Single-residue swaps in a nanobody against a Mediator subunit 15 KIX domain protein

The target was the Mediator complex subunit 15 KIX domain-containing protein from Stephania.

Target sequence: MRMVSRRSERVEPPPPHFPNWRAQLDPASRSRIINKIMETLRRHLPISGPEGLIELQKIAVRFEEKIFDSASSQTDYLRKLSLKMLTMETKSQSTGGHNSSQASSAT

Starting nanobody, numbered sequentially rather than by an antibody scheme: EVKLVESGGGLVQPGGSLRLSCAASGSIFDYIYMGWYRQTPGKQRDLVADIYIAGLTRYGDSVKGRFTISRDNTKNTVYLQMNSLKPEDTAVYYCYGYDWDGDSYWGQGTQVTVSS

Predicted structure:
Amino acid sequence: MRMVSRRSERVEPPPPHFPNWRAQLDPASRSRIINKIMETLRRHLPISGPEGLIELQKIAVRFEEKIFDSASSQTDYLRKLSLKMLTMETKSQSTGGHNSSQASSAT
Amino acid sequence: EVKLVESGGGLVQPGGSLRLSCAASGSIFDYIYMGWYRQTPGKQRDLVADIYIAGLTRYGDSVKGRFTISRDNTKNTVYLQMNSLKPEDTAVYYCYGYDWDGDSYWGQGTQVTVSS
């Protein structure tokens, strides 16, 4: 088997000292994202009252953490968040039914 | 793909007990919210009890004190223990789940009939 391997590119693993993109992410940005996740979840979950808001905040923090921990860069983090938030917003789950929305591409 | 399967329904006398189970495929830790709803003919589904991933539980007014929702994380299963059953509890009981991807799922329903 004759490989025209990319002679050097595949032998270089990521250097161990590359800056941790997570440490350079603006902390206020994470808080704003968590608040946005809370607002989105609140529209899709039957949750209310003071105990509910506390639960919702815990859920939103976990939601953001899953993406933050899985992302490979700040660009990847923001892209995964944007896609996930858009998907949740458009899924408008009025459960029980077939969806009221039937294929509404407008959404 | 996630599927929810209910079991444990049946016919029981007033004052009796039943335990419903809802088994979810995949990891139950991926569910934000799971709940039990019930429906009688001609009416909408009503919340019976629900449980959130961080531990909050809620109960409908007519079942509070008689029903208990719980979750077994090792078996990916949510339970509804129904005690002191009344004829008014007769309904089809549905399991509902909402996951971290924003998808929601309903089970097929299991009939509970409380009658002498």

All structures, and all judgments of whether a swap raised, lowered or preserved binding, were computed rather than measured.

The binder bearing D101F, in CDR3, was predicted to stick to the target far worse than the starting design. Binder Asp101 had formed a salt bridge with target Lys84 and a backbone hydrogen bond to target Lys91, whereas the mutant could not be placed reliably. Phenylalanine cannot pair with a lysine as a carboxylate does, which probably contributed to the loss. The starting sequence remained the working design.

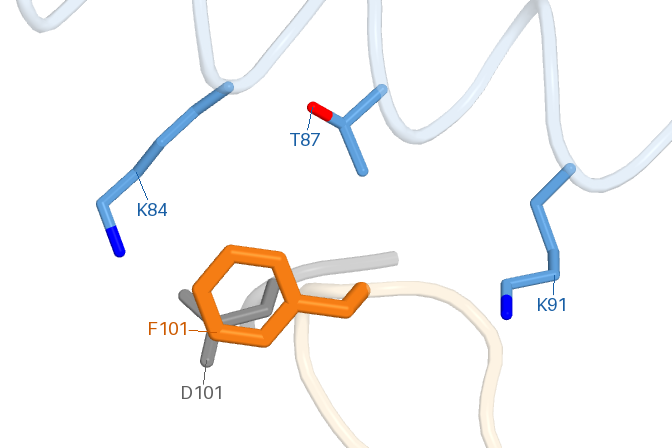
D101F beside target Lys84, Thr87 and Lys91, with the old side chain in gray, the new one in orange and target residues in blue. The close-ups each come from a single predicted structure, whose polar contacts are dashed; the text follows the consensus of the predictions, so the two can differ.

The effect of A54V, in CDR2, on predicted binding was strongly detrimental. Binder Ala54 had rested against Glu55 and Lys58 on a target helix, with its backbone hydrogen-bonded to Glu55. No dependable complex emerged for the mutant, but a branched side chain may have been too bulky for so close an approach. Alanine was retained.

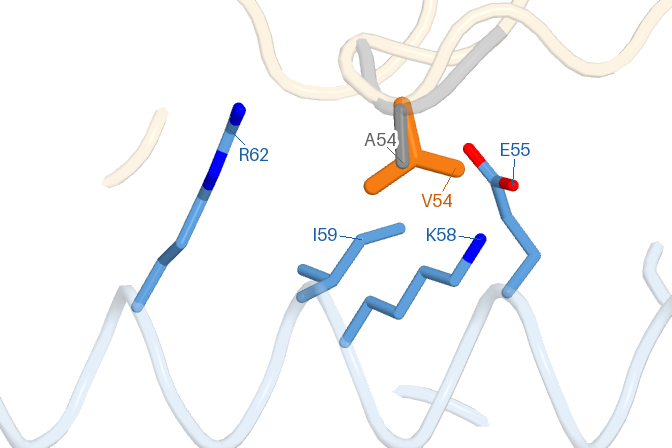
A54V laid onto the earlier design's pose, near target Glu55, Lys58, Ile59 and Arg62.

The Y52G mutant, also altered in CDR2, was modelled to engage the target far less tightly than the working design. Binder Tyr52 had lain against target Leu45, Ile47, Glu55 and Ile59 and hydrogen-bonded to the backbone of Pro46. Glycine left no side chain to cover this largely hydrophobic patch, a likely reason why the mutant had no well-defined binding position. The swap was discarded.

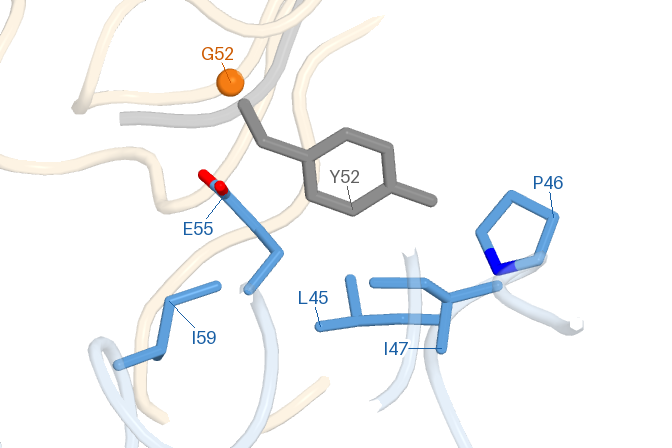
Y52G laid onto the earlier design's pose, with target Leu45, Pro46, Ile47, Glu55 and Ile59.

Put simply, Y31F in CDR1 made the binder stick far less tightly in the prediction. Binder Tyr31 had made no consistent contact with the target, yet removing its hydroxyl left the arrangement of the complex uncertain. The contacts did not explain this result, and tyrosine was kept.

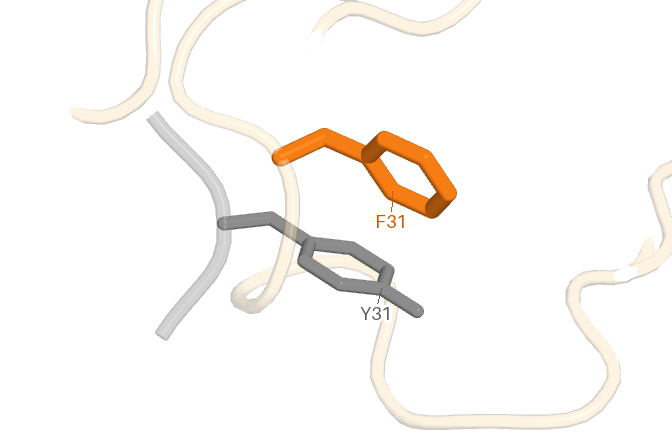
Y31F, with no target residue close enough to be drawn.

In the A54T mutant, the computed association with the target was much weaker than in the working design. The fit of binder Ala54 against target Glu55 and Lys58 gave way to a complex that could not be modelled with confidence. Threonine is more polar than valine but also branches at the beta carbon, so the two results suggested a limit on size or branching at this CDR2 position. Alanine again stayed.

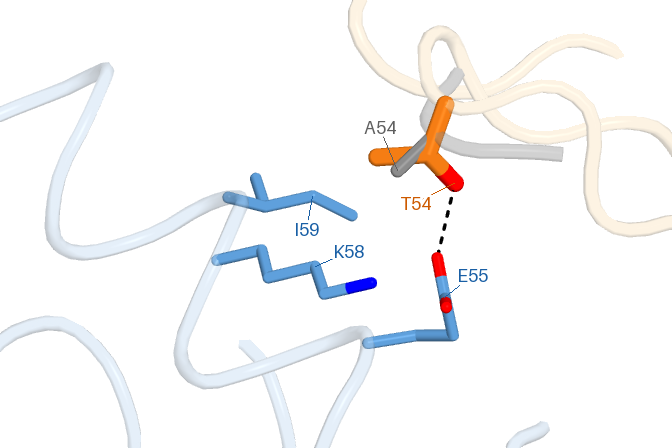
A54T beside target Glu55, Lys58 and Ile59.

The outcome of D50V, in CDR2, was a predicted gain in binding. Binder Asp50 had only grazed target Pro46, and Val50 made no lasting target contact. The binder shifted, bringing its Ile53 against target Arg62. It also gave up the hydrogen bonds from its Gly55 backbone to target Glu55 and from its Arg58 to the target Pro46 backbone, along with the packing of its Tyr96 on target Thr95. Removing a charge beside a nonpolar target loop may have lowered the cost of shedding water, although the contacts alone did not account for the gain. This mutant became the working design.

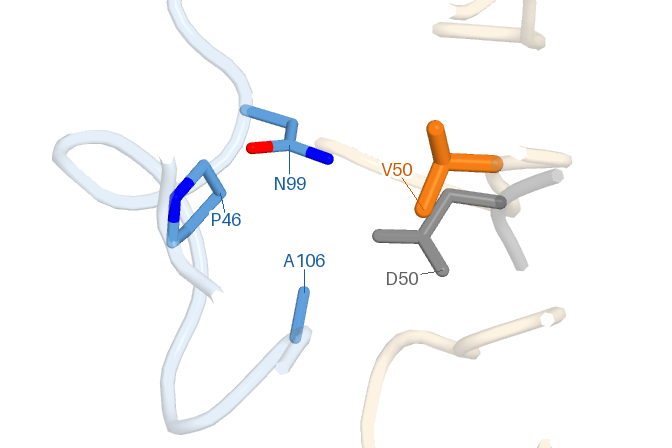
D50V with target Pro46, Asn99 and Ala106.

The binder bearing L56Y, in CDR2, was expected to stick to the target about as well as the working design. Binder Leu56 had contacted target Ile47, Glu51 and Glu55, with a backbone hydrogen bond to Glu55. Tyrosine preserved these interactions and also reached target Gly52. As the pose moved, binder Tyr52 met target Leu45, and binder Ile53 gained packing on target Ile59 and a backbone hydrogen bond to Glu55. However, binder Ile32 and Tyr98 left Leu45, and Tyr52 lost its bond to the target Pro46 backbone. The gains and losses apparently balanced, and the swap was not carried forward.

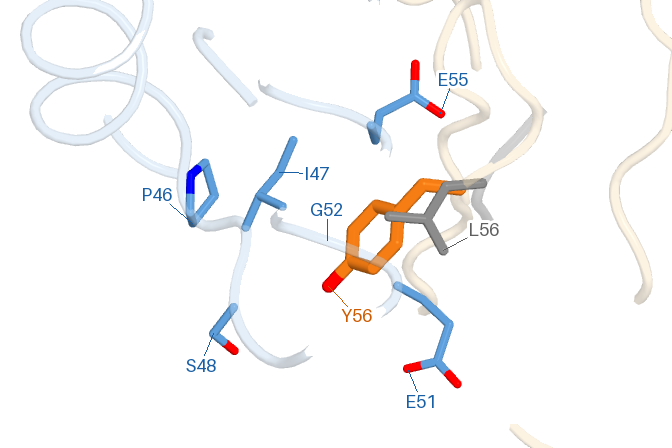
L56Y among target Pro46, Ile47, Ser48, Glu51, Gly52 and Glu55.

The effect of F29S, in CDR1, on computed binding was favorable. Binder Phe29 had made only glancing contact with target Arg62, and Ser29 similarly brushed target Lys66. Elsewhere, the backbone of binder Gly55 recovered its hydrogen bond to target Glu55. A small polar residue may have suited this charged margin better than a ring with little target surface to cover, though the benefit could have been indirect. F29S joined D50V in the working design.

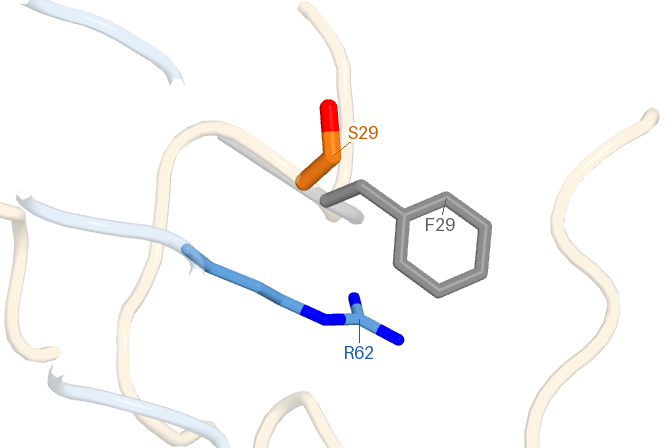
F29S near target Arg62.

With L56Y added to this F29S/D50V background, the binder was predicted to engage the target far less tightly than the working design. Like leucine, Tyr56 contacted target Ile47 and Glu55 and kept the backbone hydrogen bond to Glu55, but it exchanged contact with target Glu51 for Gly52. The binder moved, separating its Tyr33 from target Pro46 and breaking the hydrogen bonds from its Tyr52 and Arg58 to the target backbone at Pro46 and Ser48, respectively. The larger ring appeared to disturb the hold on this target loop, now without compensation elsewhere. Leucine was retained.

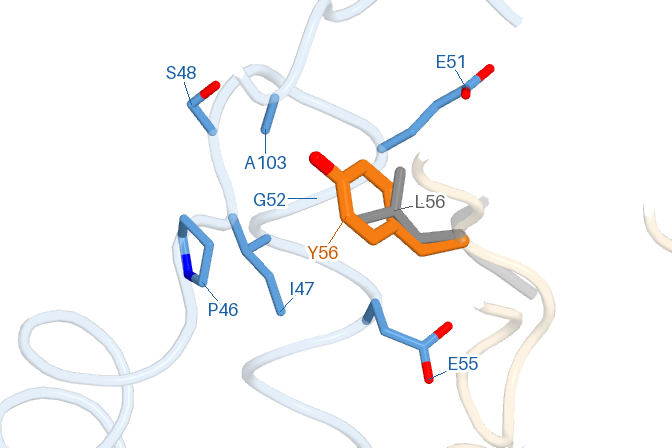
L56Y with the old binder laid onto the new pose, near target Pro46, Ile47, Ser48, Glu51, Gly52 and Glu55.

D101H, in CDR3, made the modelled binder stick much less tightly than the working design. The salt bridge from binder Asp101 to target Lys84 became a hydrogen bond from His101, whose backbone also bonded to target Lys91. The pose shifted, and binder Gly55 lost its backbone bond to target Glu55. A mostly neutral histidine was probably a poor substitute for a negative charge among these lysines, and the swap was dropped.

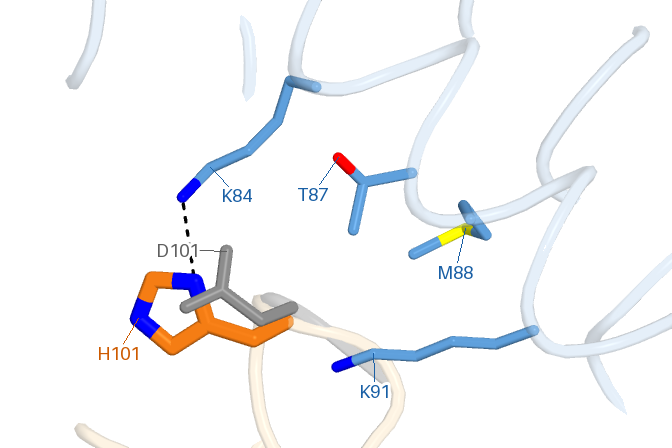
D101H beside target Lys84, Thr87, Met88 and Lys91.

In the I32L mutant, altered in CDR1, predicted binding was far weaker than in the working design. Binder Ile32 had spanned target Leu45 and Ile59, whereas Leu32 reached only Leu45. Binder Ile53 picked up contact with Ile59, evidently without making up the difference. Because leucine matches isoleucine in size and closely in hydrophobicity, the result suggested that side-chain shape mattered on this patch. Isoleucine was kept.

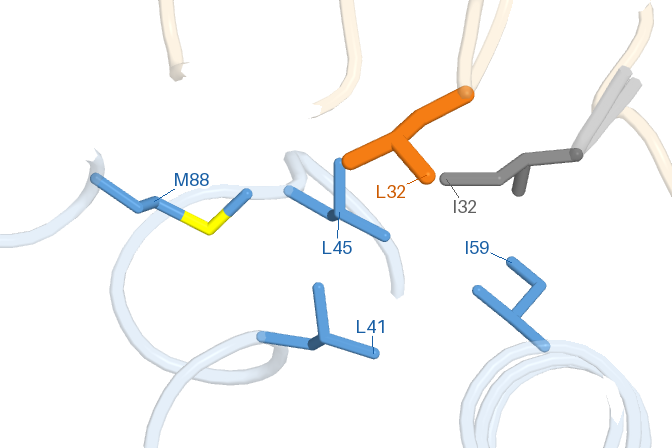
I32L with target Leu41, Leu45, Ile59 and Met88.

The outcome of D101S was a computed loss of binding relative to the working design. Binder Ser101 formed a hydrogen bond to target Lys84 in place of the salt bridge, with no other contact changes. The loss was less severe than with histidine or phenylalanine, perhaps because serine was easier to accommodate. All three swaps removed the negative charge, which pointed to charge pairing as the main need at this position. Aspartate stayed.

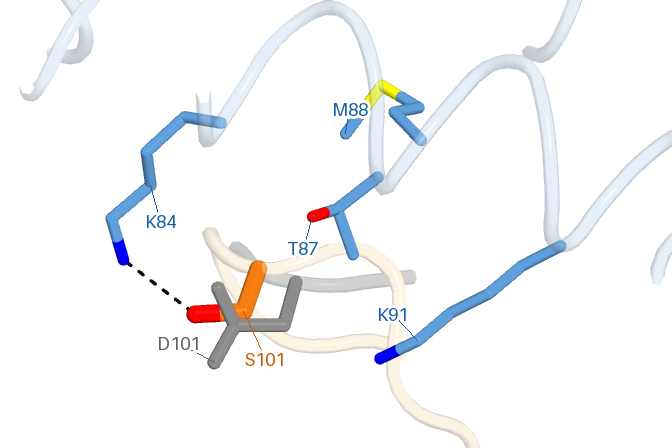
D101S beside target Lys84, Thr87, Met88 and Lys91.

The binder bearing I53F, in CDR2, was predicted to stick to the target better than the working design. Binder Ile53 had only skimmed target Glu55, Ile59 and Arg62, whereas Phe53 settled against Arg62 and made a backbone hydrogen bond to Glu55. Binder Tyr52 also gained contact with target Ile59, and the backbone of binder Asp101 bonded to target Lys91. An aromatic face can interact favorably with the flat, positively charged end of an arginine, which may have helped seat CDR2 on the helix. I53F was added to the working design.

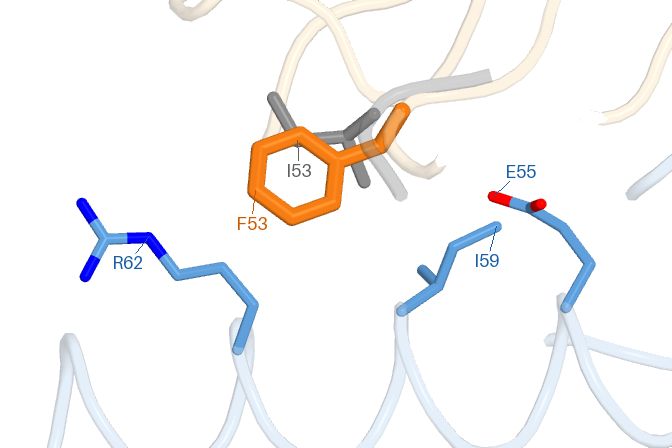
I53F with target Glu55, Ile59 and Arg62.

The effect of L56Y on the modelled binding of this F29S/D50V/I53F design was detrimental. Binder Tyr56 kept the interactions of leucine with target Ile47, Glu51 and Glu55, and added contact with Gly52 and a hydrogen bond to the Ser48 backbone. In the altered pose, binder Tyr52 reached target Leu45 and binder Tyr98 reached target Met88. However, binder Arg58 lost both its own bond to the Ser48 backbone and its salt bridge with Glu51, which plausibly outweighed the additions. In all three backgrounds, tyrosine had moved the binder and cost other residues their contacts, with a net effect that depended on the surrounding sequence. Leucine was retained.

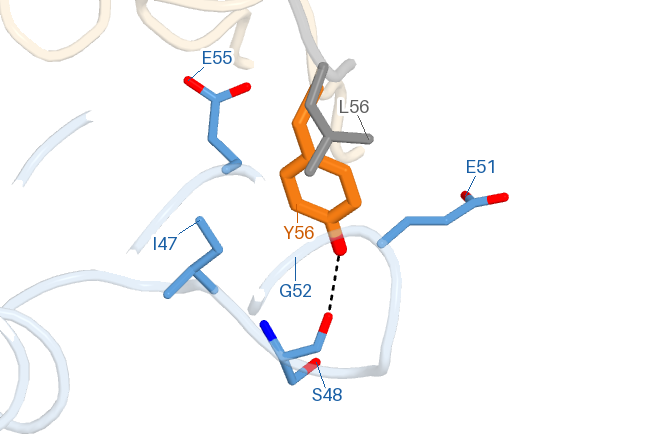
L56Y beside target Ile47, Ser48, Glu51, Gly52 and Glu55.

The Y52K mutant was computed to engage the target far less tightly than the working design. Binder Tyr52 had bonded to the target Pro46 backbone while lying against Ile47, Glu55 and Ile59, and no trustworthy placement was found with lysine. Although lysine might in principle have paired with Glu55, its poor showing alongside that of glycine suggested that the site depended on the ring, its hydroxyl or both. The swap was discarded.

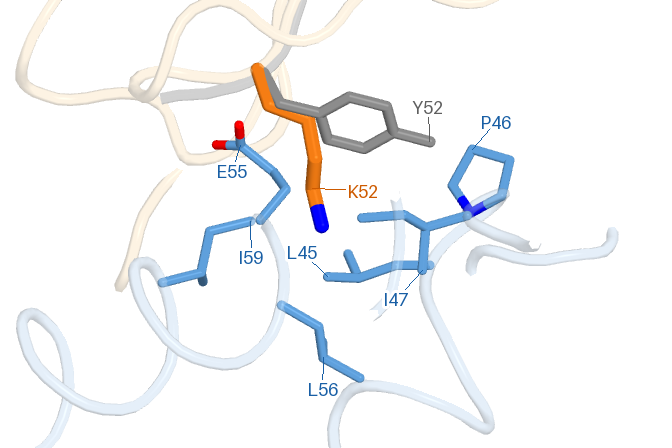
Y52K laid onto the earlier design's pose, with target Leu45, Pro46, Ile47, Glu55, Leu56 and Ile59.

Put simply, F53L made the binder stick less tightly than the working design in the prediction. Binder Leu53 still rested on target Arg62, but its backbone hydrogen bond went to Arg62 instead of Glu55, and binder Asp101 lost its backbone bond to target Lys91. Since both leucine and isoleucine fell short of phenylalanine, a flat aromatic ring seemed to suit this position better than an aliphatic chain. Phenylalanine was kept.

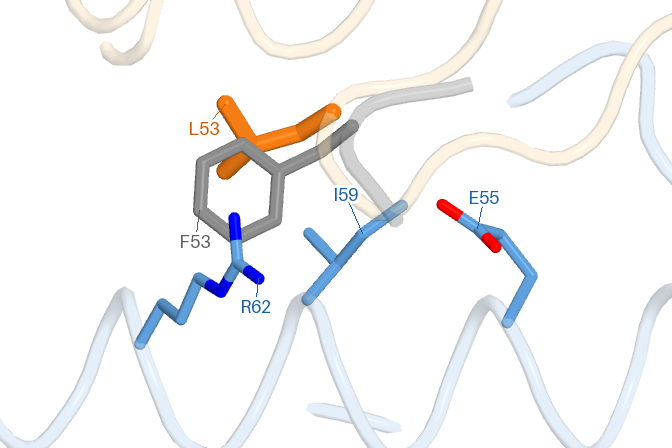
F53L with target Glu55, Ile59 and Arg62.

The best design overall was F29S/D50V/I53F. It was predicted to bind far better than the starting nanobody, and its interface was modelled with confidence.

Final sequence: EVKLVESGGGLVQPGGSLRLSCAASGSISDYIYMGWYRQTPGKQRDLVAVIYFAGLTRYGDSVKGRFTISRDNTKNTVYLQMNSLKPEDTAVYYCYGYDWDGDSYWGQGTQVTVSS

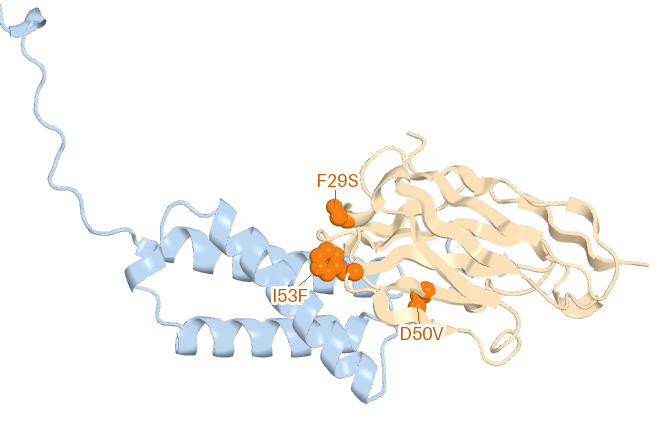
The final complex, with the target in pale blue, the binder in pale orange and the side chains changed by F29S/D50V/I53F as orange spheres.

Taken together, the predictions favored a binder that covered the target's hydrophobic patch of Leu45, Pro46, Ile47 and Ile59 with closely fitting side chains, notably isoleucine at binder position 32 and tyrosine at 52. Along the target helix from Glu51 to Arg62, they favored an aromatic ring at binder position 53, a small alanine at 54 and leucine at 56, each with its backbone bonded to target Glu55. Complementary charges flanked this core, with binder Asp101 paired to target Lys84, binder Asp103 to target Lys91 and binder Arg58 to target Glu51, although only the first pair was probed directly. Binder Trp100 lay across target Ile59, Arg62, Phe63 and Lys66, and binder Tyr33 and Tyr98 helped cover Leu45, but these positions were not varied.

Away from the main contacts, the predictions preferred serine to phenylalanine at binder position 29, tyrosine to phenylalanine at 31 and valine to aspartate at 50. They disfavored removing the charge at 101, replacing the tyrosine at 52, branching at 54 and reshaping the side chain at 32. They also gave no reward to a larger ring at 56, where new contacts came at the expense of existing ones.